User: The target is a cytoplasmic protein from Brachybacterium.

Target sequence: MDGTALQQVARARAEELPAAKMTLPFGPDYDVAKVLGKMFLLLTEAKGTPVAVVKAEPRDAEALRGAHPEITPGYHMNKRHWITLNPGGLEAEFVRELVTDSYLLVVETLPRARRPVDPQTFLAAEGGTGTSSTDGPAA

Starting minibinder: MIRITRAMLYRLVKEVRRSPEAMRDFRALLARNPIVFLAYEAIAVEGDEDGDDTVELSEEEVDALRRFMRRNGYERDLDELEEEVAASQ

Structure prediction before any mutation:
Amino acid sequence: MDGTALQQVARARAEELPAAKMTLPFGPDYDVAKVLGKMFLLLTEAKGTPVAVVKAEPRDAEALRGAHPEITPGYHMNKRHWITLNPGGLEAEFVRELVTDSYLLVVETLPRARRPVDPQTFLAAEGGTGTSSTDGPAA
Amino acid sequence: MIRITRAMLYRLVKEVRRSPEAMRDFRALLARNPIVFLAYEAIAVEGDEDGDDTVELSEEEVDALRRFMRRNGYERDLDELEEEVAASQ
Repeated sequence: MDGTALQQVARARAEELPAAKMTLPFGPDYDVAKVLGKMFLLLTEAKGTPVAVVKAEPRDAEALRGAHPEITPGYHMNKRHWITLNPGGLEAEFVRELVTDSYLLVVETLPRARRPVDPQTFLAAEGGTGTSSTDGPAA
Repeated sequence: MIRITRAMLYRLVKEVRRSPEAMRDFRALLARNPIVFLAYEAIAVEGDEDGDDTVELSEEEVDALRRFMRRNGYERDLDELEEEVAASQ
């Protein structure tokens, strides 16, 4: 998908996530999504190309960059923990998944009592895909 | 471009957060300096992880940090900044 569509998909997903807020700290050039004050998505232009920047675990970031030419190191960010999603062949549902993964990683950095969702169970509770059996609360 | 370590920025941010006056001044700096702002936001998520990693700043952005540190009496942080600037050249 093109860069405008990429950013629209990423923004739409971010706006769906609990307690997430889009901000425009520098006008239209930098759209920042935050959960309880912590950034999980940056929408910007890299050398005139619209991109989305998200957090990923270092091993996942490395694997994603190796598997997808559209995924490059984080633009102006810690390159071990952030990836840049560029226009090209990325599917909309995959972009949504990467935004959600970033959000959950950032939620894990919040004090447990402040977390808007449980990052370990959020996807099962939201989508209900596959088996959704629960064995009761463990923690 | 001048490379500044995340560790130096992390220590500065910790001190700044202890002073409401310094924090207001710092927010004004962040509003005018997008790359410093992004570094600040990443530190808020990551803490002191990967302290040896660097942020590339322009001379103007480094000057903004110098002026901020002088105005707020952060002499040790200023000394560290100047050491990193020198090492980057």

Model: Every structure and every effect on binding here is a computational prediction, not a measurement.

User: Does tryptophan in place of the binder's Val45 impair binding?

Model: Yes, predicted binding is impaired. Val45, on helix 3, rests against target Lys38 and Lys55. With tryptophan, the binder cannot be placed reliably, which suggests the ring is too large for this spot.

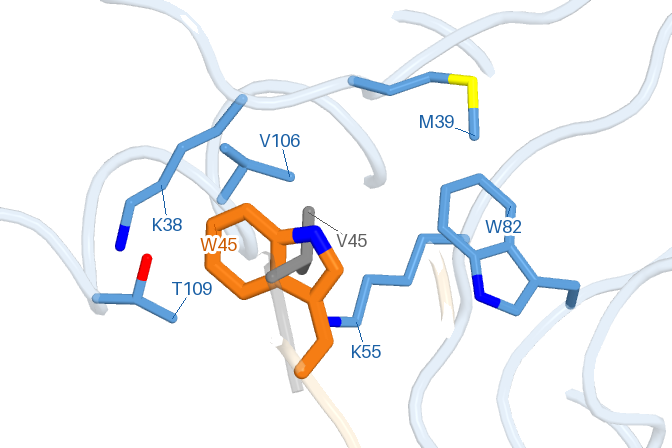
Tryptophan (orange) in place of Val45 (gray), with target Lys38, Lys55 and Trp82 in blue. Only one of the repeated predictions is pictured each time, with dashes for its possible hydrogen bonds; some don't hold up in repeat predictions, and the text doesn't count them.

User: Does leucine in place of Glu49 undermine what the incumbent, still the starting design, does well?

Model: No, it is predicted to keep pace, so the incumbent stays. This loop glutamate only grazes target His81, and leucine finds no lasting partner. Binder Asp50 loses its hydrogen bonds to target Asn78 and His81 at no apparent cost.

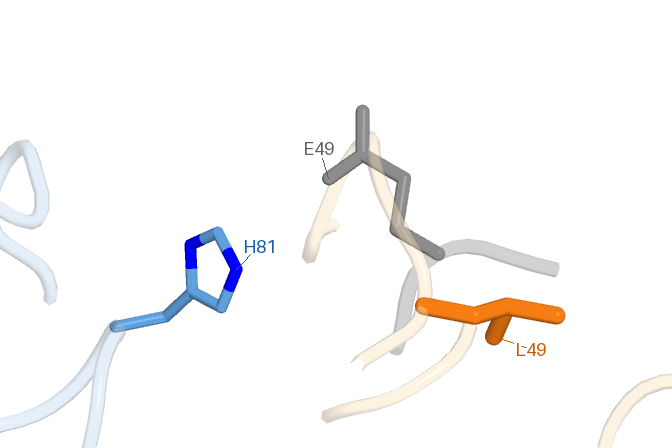
Leucine in place of Glu49, with target His81.

User: Is binding better with phenylalanine in place of Arg6, or not?

Model: Far better, by prediction, and the change is carried forward. Arginine on helix 1 merely brushes target Asn78, whereas phenylalanine lies against Met77 and Asn78, probably burying nonpolar surface. Binder Leu38 also reaches target His76, and binder Glu46 trades a hydrogen bond with target Asn78 for a salt bridge with Lys55.

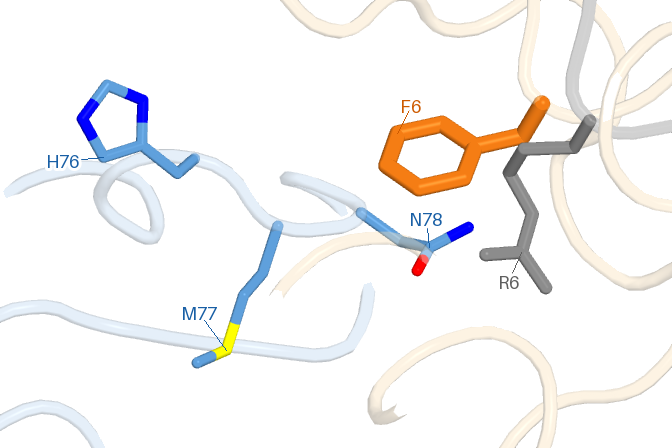
Phenylalanine in place of Arg6, with target His76, Met77 and Asn78.

User: Does histidine in place of Asp53 impair binding?

Model: Yes, modelled binding is severely impaired. The loop aspartate forms a salt bridge with target Lys79 and hydrogen-bonds to its backbone. Histidine leans on target Asn78 and Arg80 instead. A mostly neutral ring seems a poor substitute for the small carboxylate.

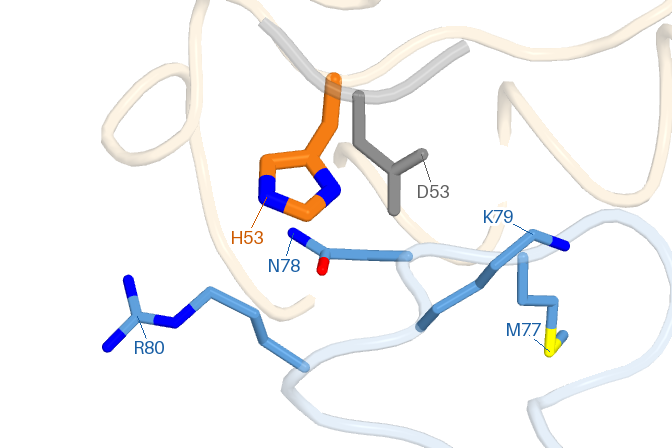
Histidine in place of Asp53, with target Asn78, Lys79 and Arg80.

User: Do leucine in place of Pro34 and glutamine in place of Ala44 undermine the incumbent?

Model: Yes, the prediction is much worse. Both helix 3 positions keep their target neighbours: Phe26 and Tyr30 for leucine, and a glancing Lys38 for glutamine. However, binder Leu38 loses target Tyr30, and binder Asp53 loses its salt bridge. Neither change can be blamed alone.

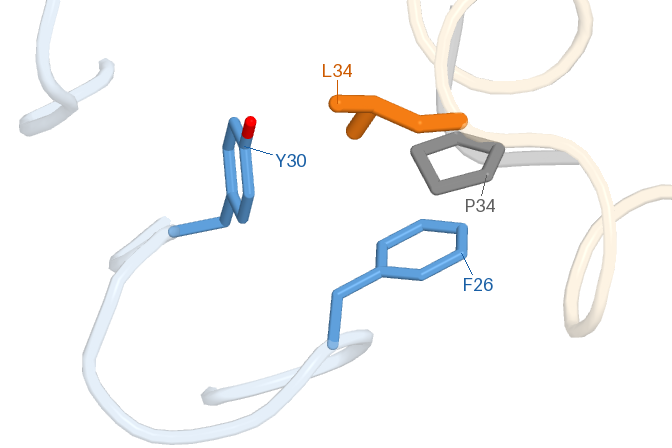
Leucine in place of Pro34, with target Phe26 and Tyr30.

User: Is binding better with tyrosine in place of Asp53?

Model: No, it is predicted to be far worse. Where aspartate holds target Lys79, tyrosine leaves the binder without a dependable placement. As with histidine, added bulk and lost charge are plausible causes.

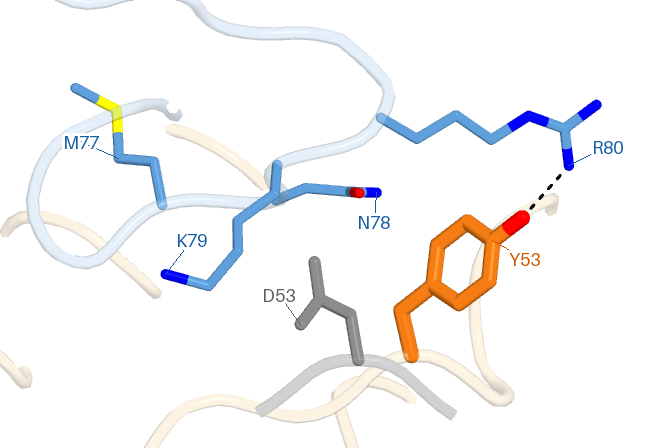
Tyrosine in place of Asp53, with target Asn78, Lys79 and Arg80.

User: Does glycine in place of Asp50 impair binding?

Model: Yes, computed binding is impaired. This loop aspartate makes a salt bridge with target Arg80 and a hydrogen bond with His81, while glycine only skims target Asn78. Binder Thr54 also loses its backbone hydrogen bond with target Lys79. In this incumbent, new packing elsewhere apparently fails to compensate.

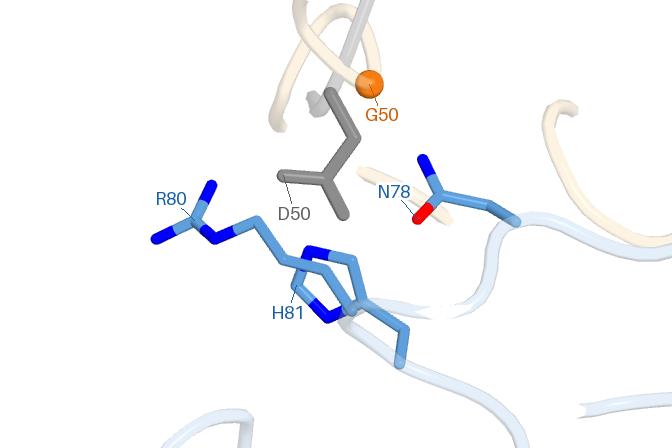
Glycine in place of Asp50, with target Asn78, Arg80 and His81.

User: Do tyrosine in place of Leu38 and methionine in place of Glu46 undermine the incumbent?

Model: Yes, badly, and no trustworthy complex is predicted. Leu38 on helix 3 nestles among target Tyr30, Leu42 and His76, while loop residue Glu46 pairs with target Lys55 and hydrogen-bonds to Trp82. Tyrosine may crowd its site and methionine lacks the carboxylate, but their effects cannot be separated.

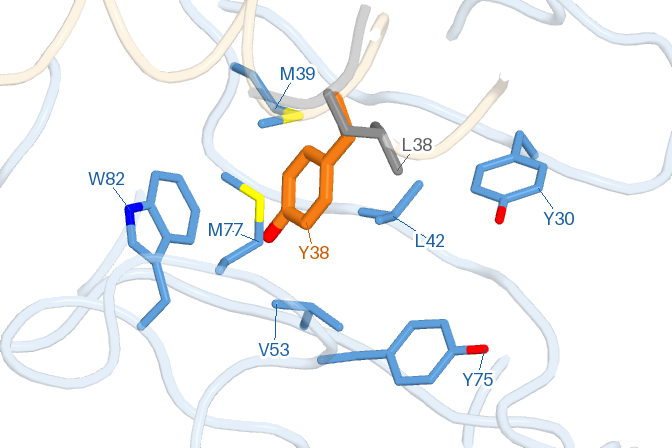
Tyrosine in place of Leu38, with target Tyr30, Leu42 and Met77.

User: Is binding better with lysine in place of Pro34, or not?

Model: It is expected to be much worse. Proline sits against target Phe26 and Tyr30, but lysine keeps only Tyr30, and the binder's loop loses bonds to target Lys79. A compact, nonpolar ring probably suits these aromatics better than a long, charged chain.

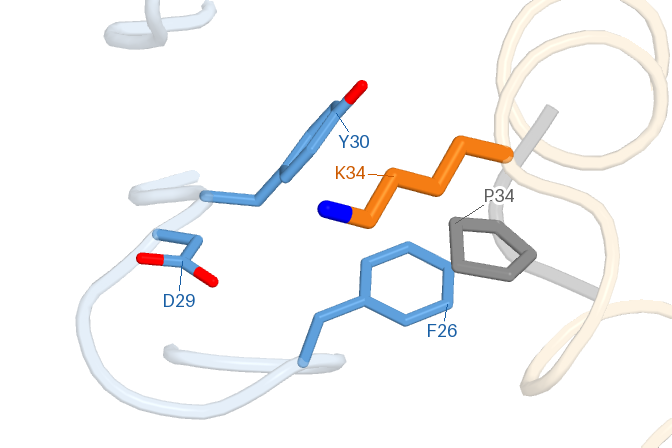
Lysine in place of Pro34, with target Phe26, Asp29 and Tyr30.

User: Does serine in place of Asp50 impair binding?

Model: Yes, predicted binding falls sharply. Like glycine, serine gives up target Arg80 and His81 and hardly reaches Asn78. Losing the charge likely hurts in this version of the loop, though the contacts do not explain why serine fares worse than glycine.

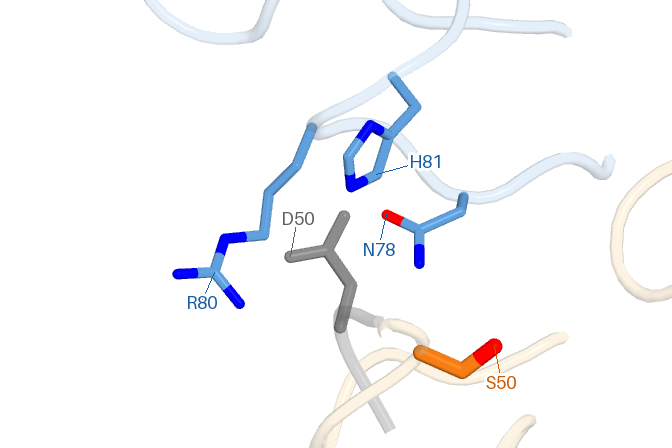
Serine in place of Asp50, with target Asn78, Arg80 and His81.

User: Do leucine in place of Ala44 and aspartate in place of Glu46 undermine the incumbent?

Model: No, they are predicted to build on it, and both are kept. Leucine, like alanine, only grazes target Lys38. Aspartate preserves the links to target Lys55, His81 and Trp82 and adds packing against Trp82, while binder Asp50 and Asp53 pick up target Asn78. The shorter acid may draw the loop closer, but the credit belongs to the pair.

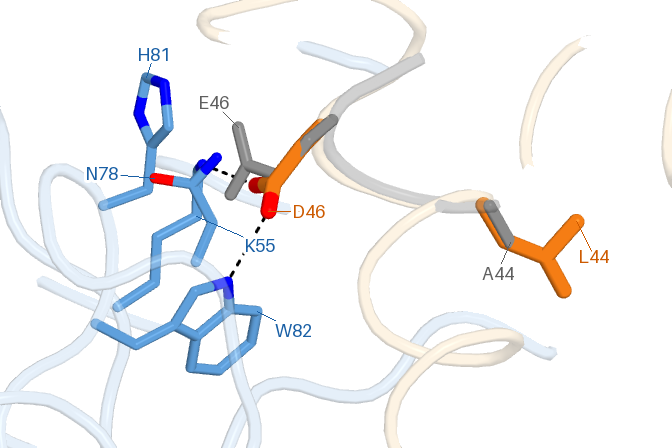
Aspartate in place of Glu46 and leucine in place of Ala44, with target Lys55, His81 and Trp82.

User: Is binding better with alanine in place of Val45?

Model: No, modelled binding is worse. Valine fits against target Lys38, Lys55 and Trp82. Alanine gains a backbone hydrogen bond to Lys55 but retains packing only with Trp82, so it probably underfills the space.

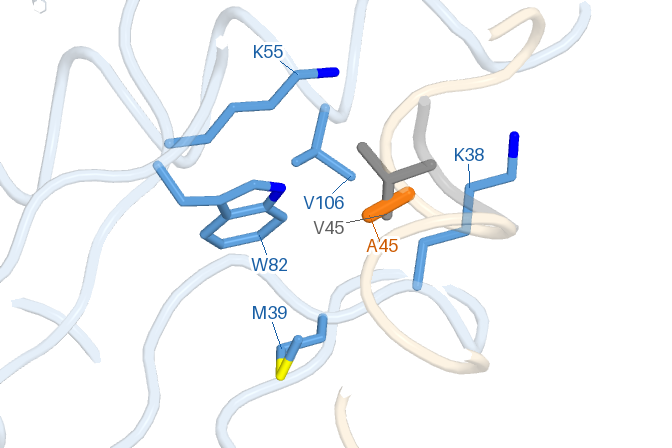
Alanine in place of Val45, with target Lys38, Lys55 and Trp82.

User: Do lysine in place of Ile35 and tyrosine in place of Glu41 impair binding?

Model: Yes, heavily, by prediction, with no reliable bound arrangement. On helix 3, Ile35 touches target His76, while Glu41 forms a salt bridge with target Lys34 and rests on Met39. Adding a positive charge and removing a negative one may suit this lysine-rich surface poorly, though neither change is tried alone.

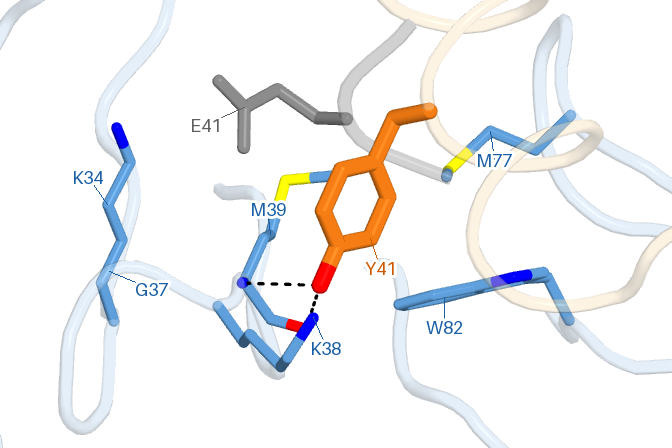
Tyrosine in place of Glu41, with target Lys34 and Met39.

User: Does valine in place of Phe37 undermine the incumbent?

Model: Yes, the computed loss is large. From helix 3, phenylalanine spans target Pro25 and Phe26, whereas valine reaches only Phe26. This patch appears to favor a broad aromatic face.

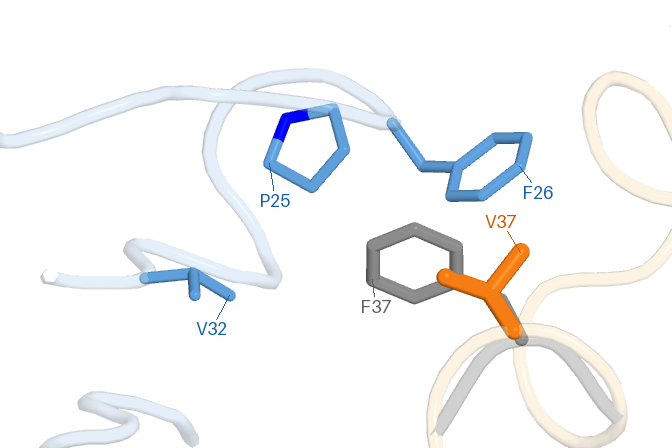
Valine in place of Phe37, with target Pro25, Phe26 and Val32.

User: With Leu44 and Asp46 now in the binder, is binding better with glycine in place of Asp50, or not?

Model: Better, yes, in this round's prediction, and glycine joins the incumbent. It gives up target Arg80 and His81 but keeps a backbone hydrogen bond to Asn78. Binder Val45 and Asp46 gain backbone hydrogen bonds to target Lys55 and His81 respectively, and binder Phe6 reaches target His76, although binder Asp53 loses its salt bridge.

In this design, binder Asp48 engages target Arg80 and His81. Glycine's flexibility may let the altered loop settle differently, which could explain the reversal.

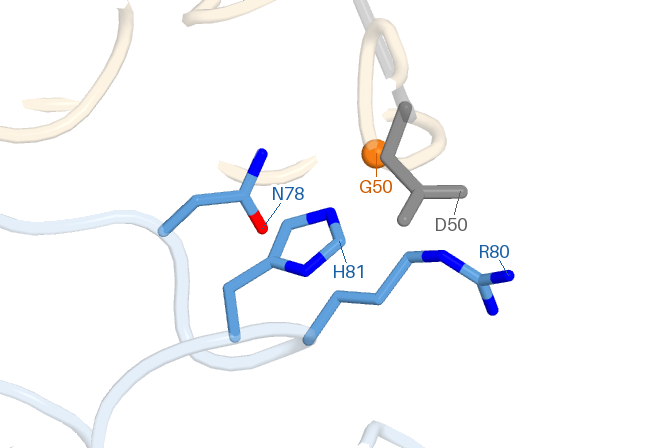
Glycine in place of Asp50, with target Asn78, Arg80 and His81.

User: Do tryptophan in place of Leu30 and tyrosine in place of Val45 impair binding?

Model: Yes, predicted binding is greatly impaired. Leu30 on helix 2 brushes target Phe26, and tryptophan makes no stable contact. Tyrosine keeps target Lys38 and hydrogen-bonds to the Met39 backbone, but loses Lys55, Trp82 and Val106. Contacts shift elsewhere too, consistent with crowding at position 45, though Trp30 may contribute.

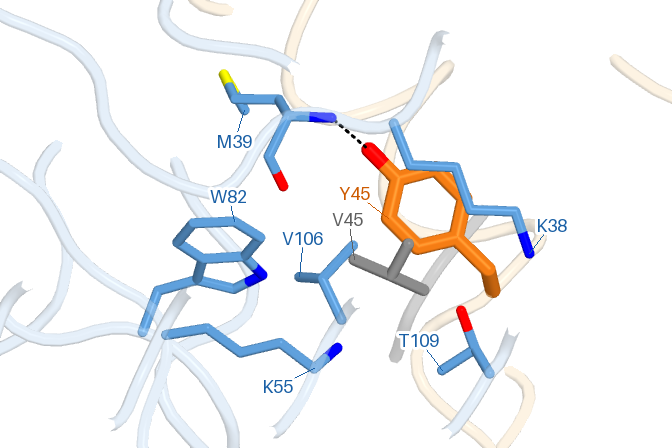
Tyrosine in place of Val45, with target Lys38, Met39, Lys55 and Trp82.

User: Do valine in place of Phe6 and tyrosine in place of Asp46 undermine the incumbent?

Model: Yes, severely, and the modelled placement becomes uncertain. Phe6 covers target His76, Met77 and Asn78, while Asp46 bonds with target Lys55, His81 and Trp82. Valine may be too short, and tyrosine is bulky and uncharged, so either or both could be responsible.

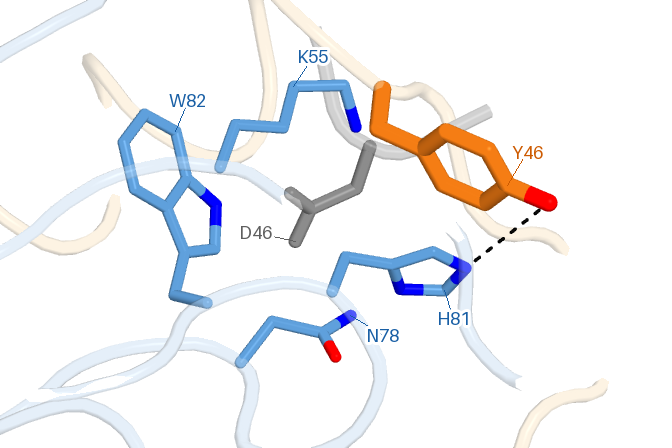
Tyrosine in place of Asp46, with target Lys55, His81 and Trp82.

User: Is binding better with methionine in place of Phe37?

Model: No, it is predicted to be far worse. Methionine still meets target Pro25 and Phe26, although binder Phe6 loses target His76. The contacts hardly explain so large a drop, but together with valine's result it suggests the flat, rigid ring matters.

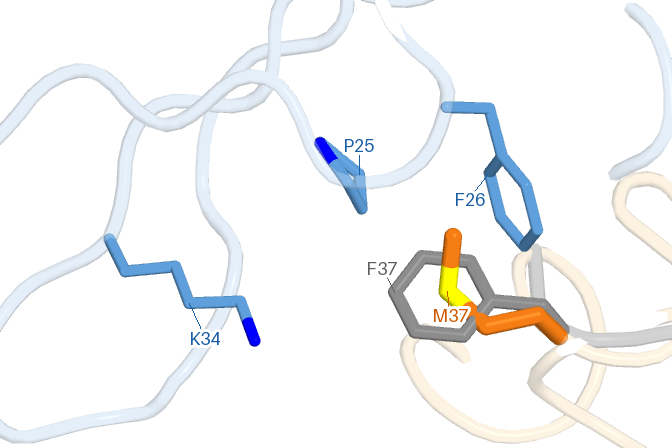
Methionine in place of Phe37, with target Pro25, Phe26 and Lys34.

User: Do tryptophan in place of Phe6 and valine in place of Ile35 impair binding?

Model: Yes, computed binding is impaired. Tryptophan keeps target Met77 and Asn78 but loses His76, which valine, like isoleucine, still touches. The larger ring may fit less well, but the smaller side chain at 35 could also matter.

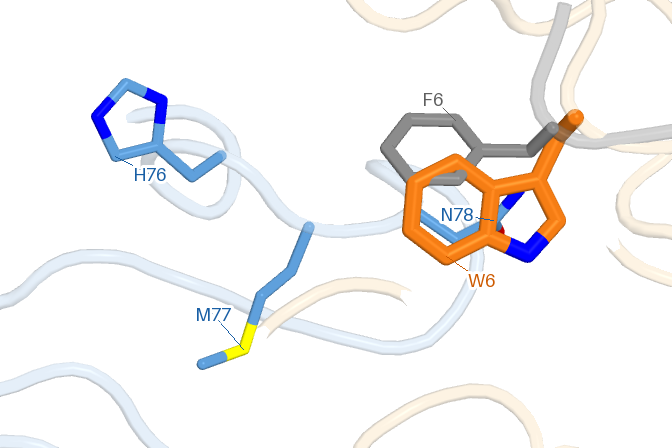
Tryptophan in place of Phe6, with target His76, Met77 and Asn78.

User: Which design comes out best?

Model: The one carrying Phe6, Leu44, Asp46 and Gly50. It is predicted to bind far better than the start, with a confidently modelled interface.

Its sequence: MIRITFAMLYRLVKEVRRSPEAMRDFRALLARNPIVFLAYEAILVDGDEGGDDTVELSEEEVDALRRFMRRNGYERDLDELEEEVAASQ

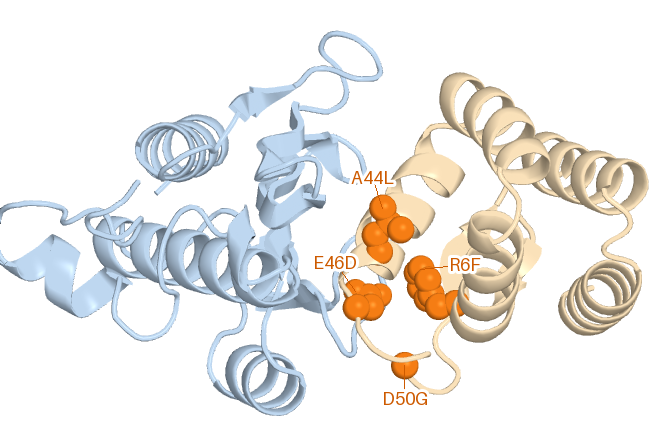
The whole final complex, with the target pale blue, the binder pale orange and the side chains that differ from the start as orange spheres.

User: What does this target want from a binder?

Model: The predictions favor closely fitted nonpolar side chains along helix 3: proline at 34 against target Phe26 and Tyr30, phenylalanine at 37 over target Pro25 and Phe26, and valine at 45 among target Lys38, Lys55, Trp82 and Val106. On helix 1, they favor phenylalanine at 6, covering target His76 through Asn78. Binder Ile35, Leu38 and the salt-bridging Glu41 also look worth keeping, though each is changed only in a pair.

In the loop, they favor small acids facing the target's positive charges: binder Asp46 at target Lys55, and binder Asp53 at target Lys79. Binder Asp48 pairs with target Arg80 but is never varied. Glycine at 50 helps only in the design that already has Leu44 and Asp46.

They disfavor rings at 45 or 53, alanine at 45, lysine at 34, valine or methionine at 37, and removing Asp50 from the original loop.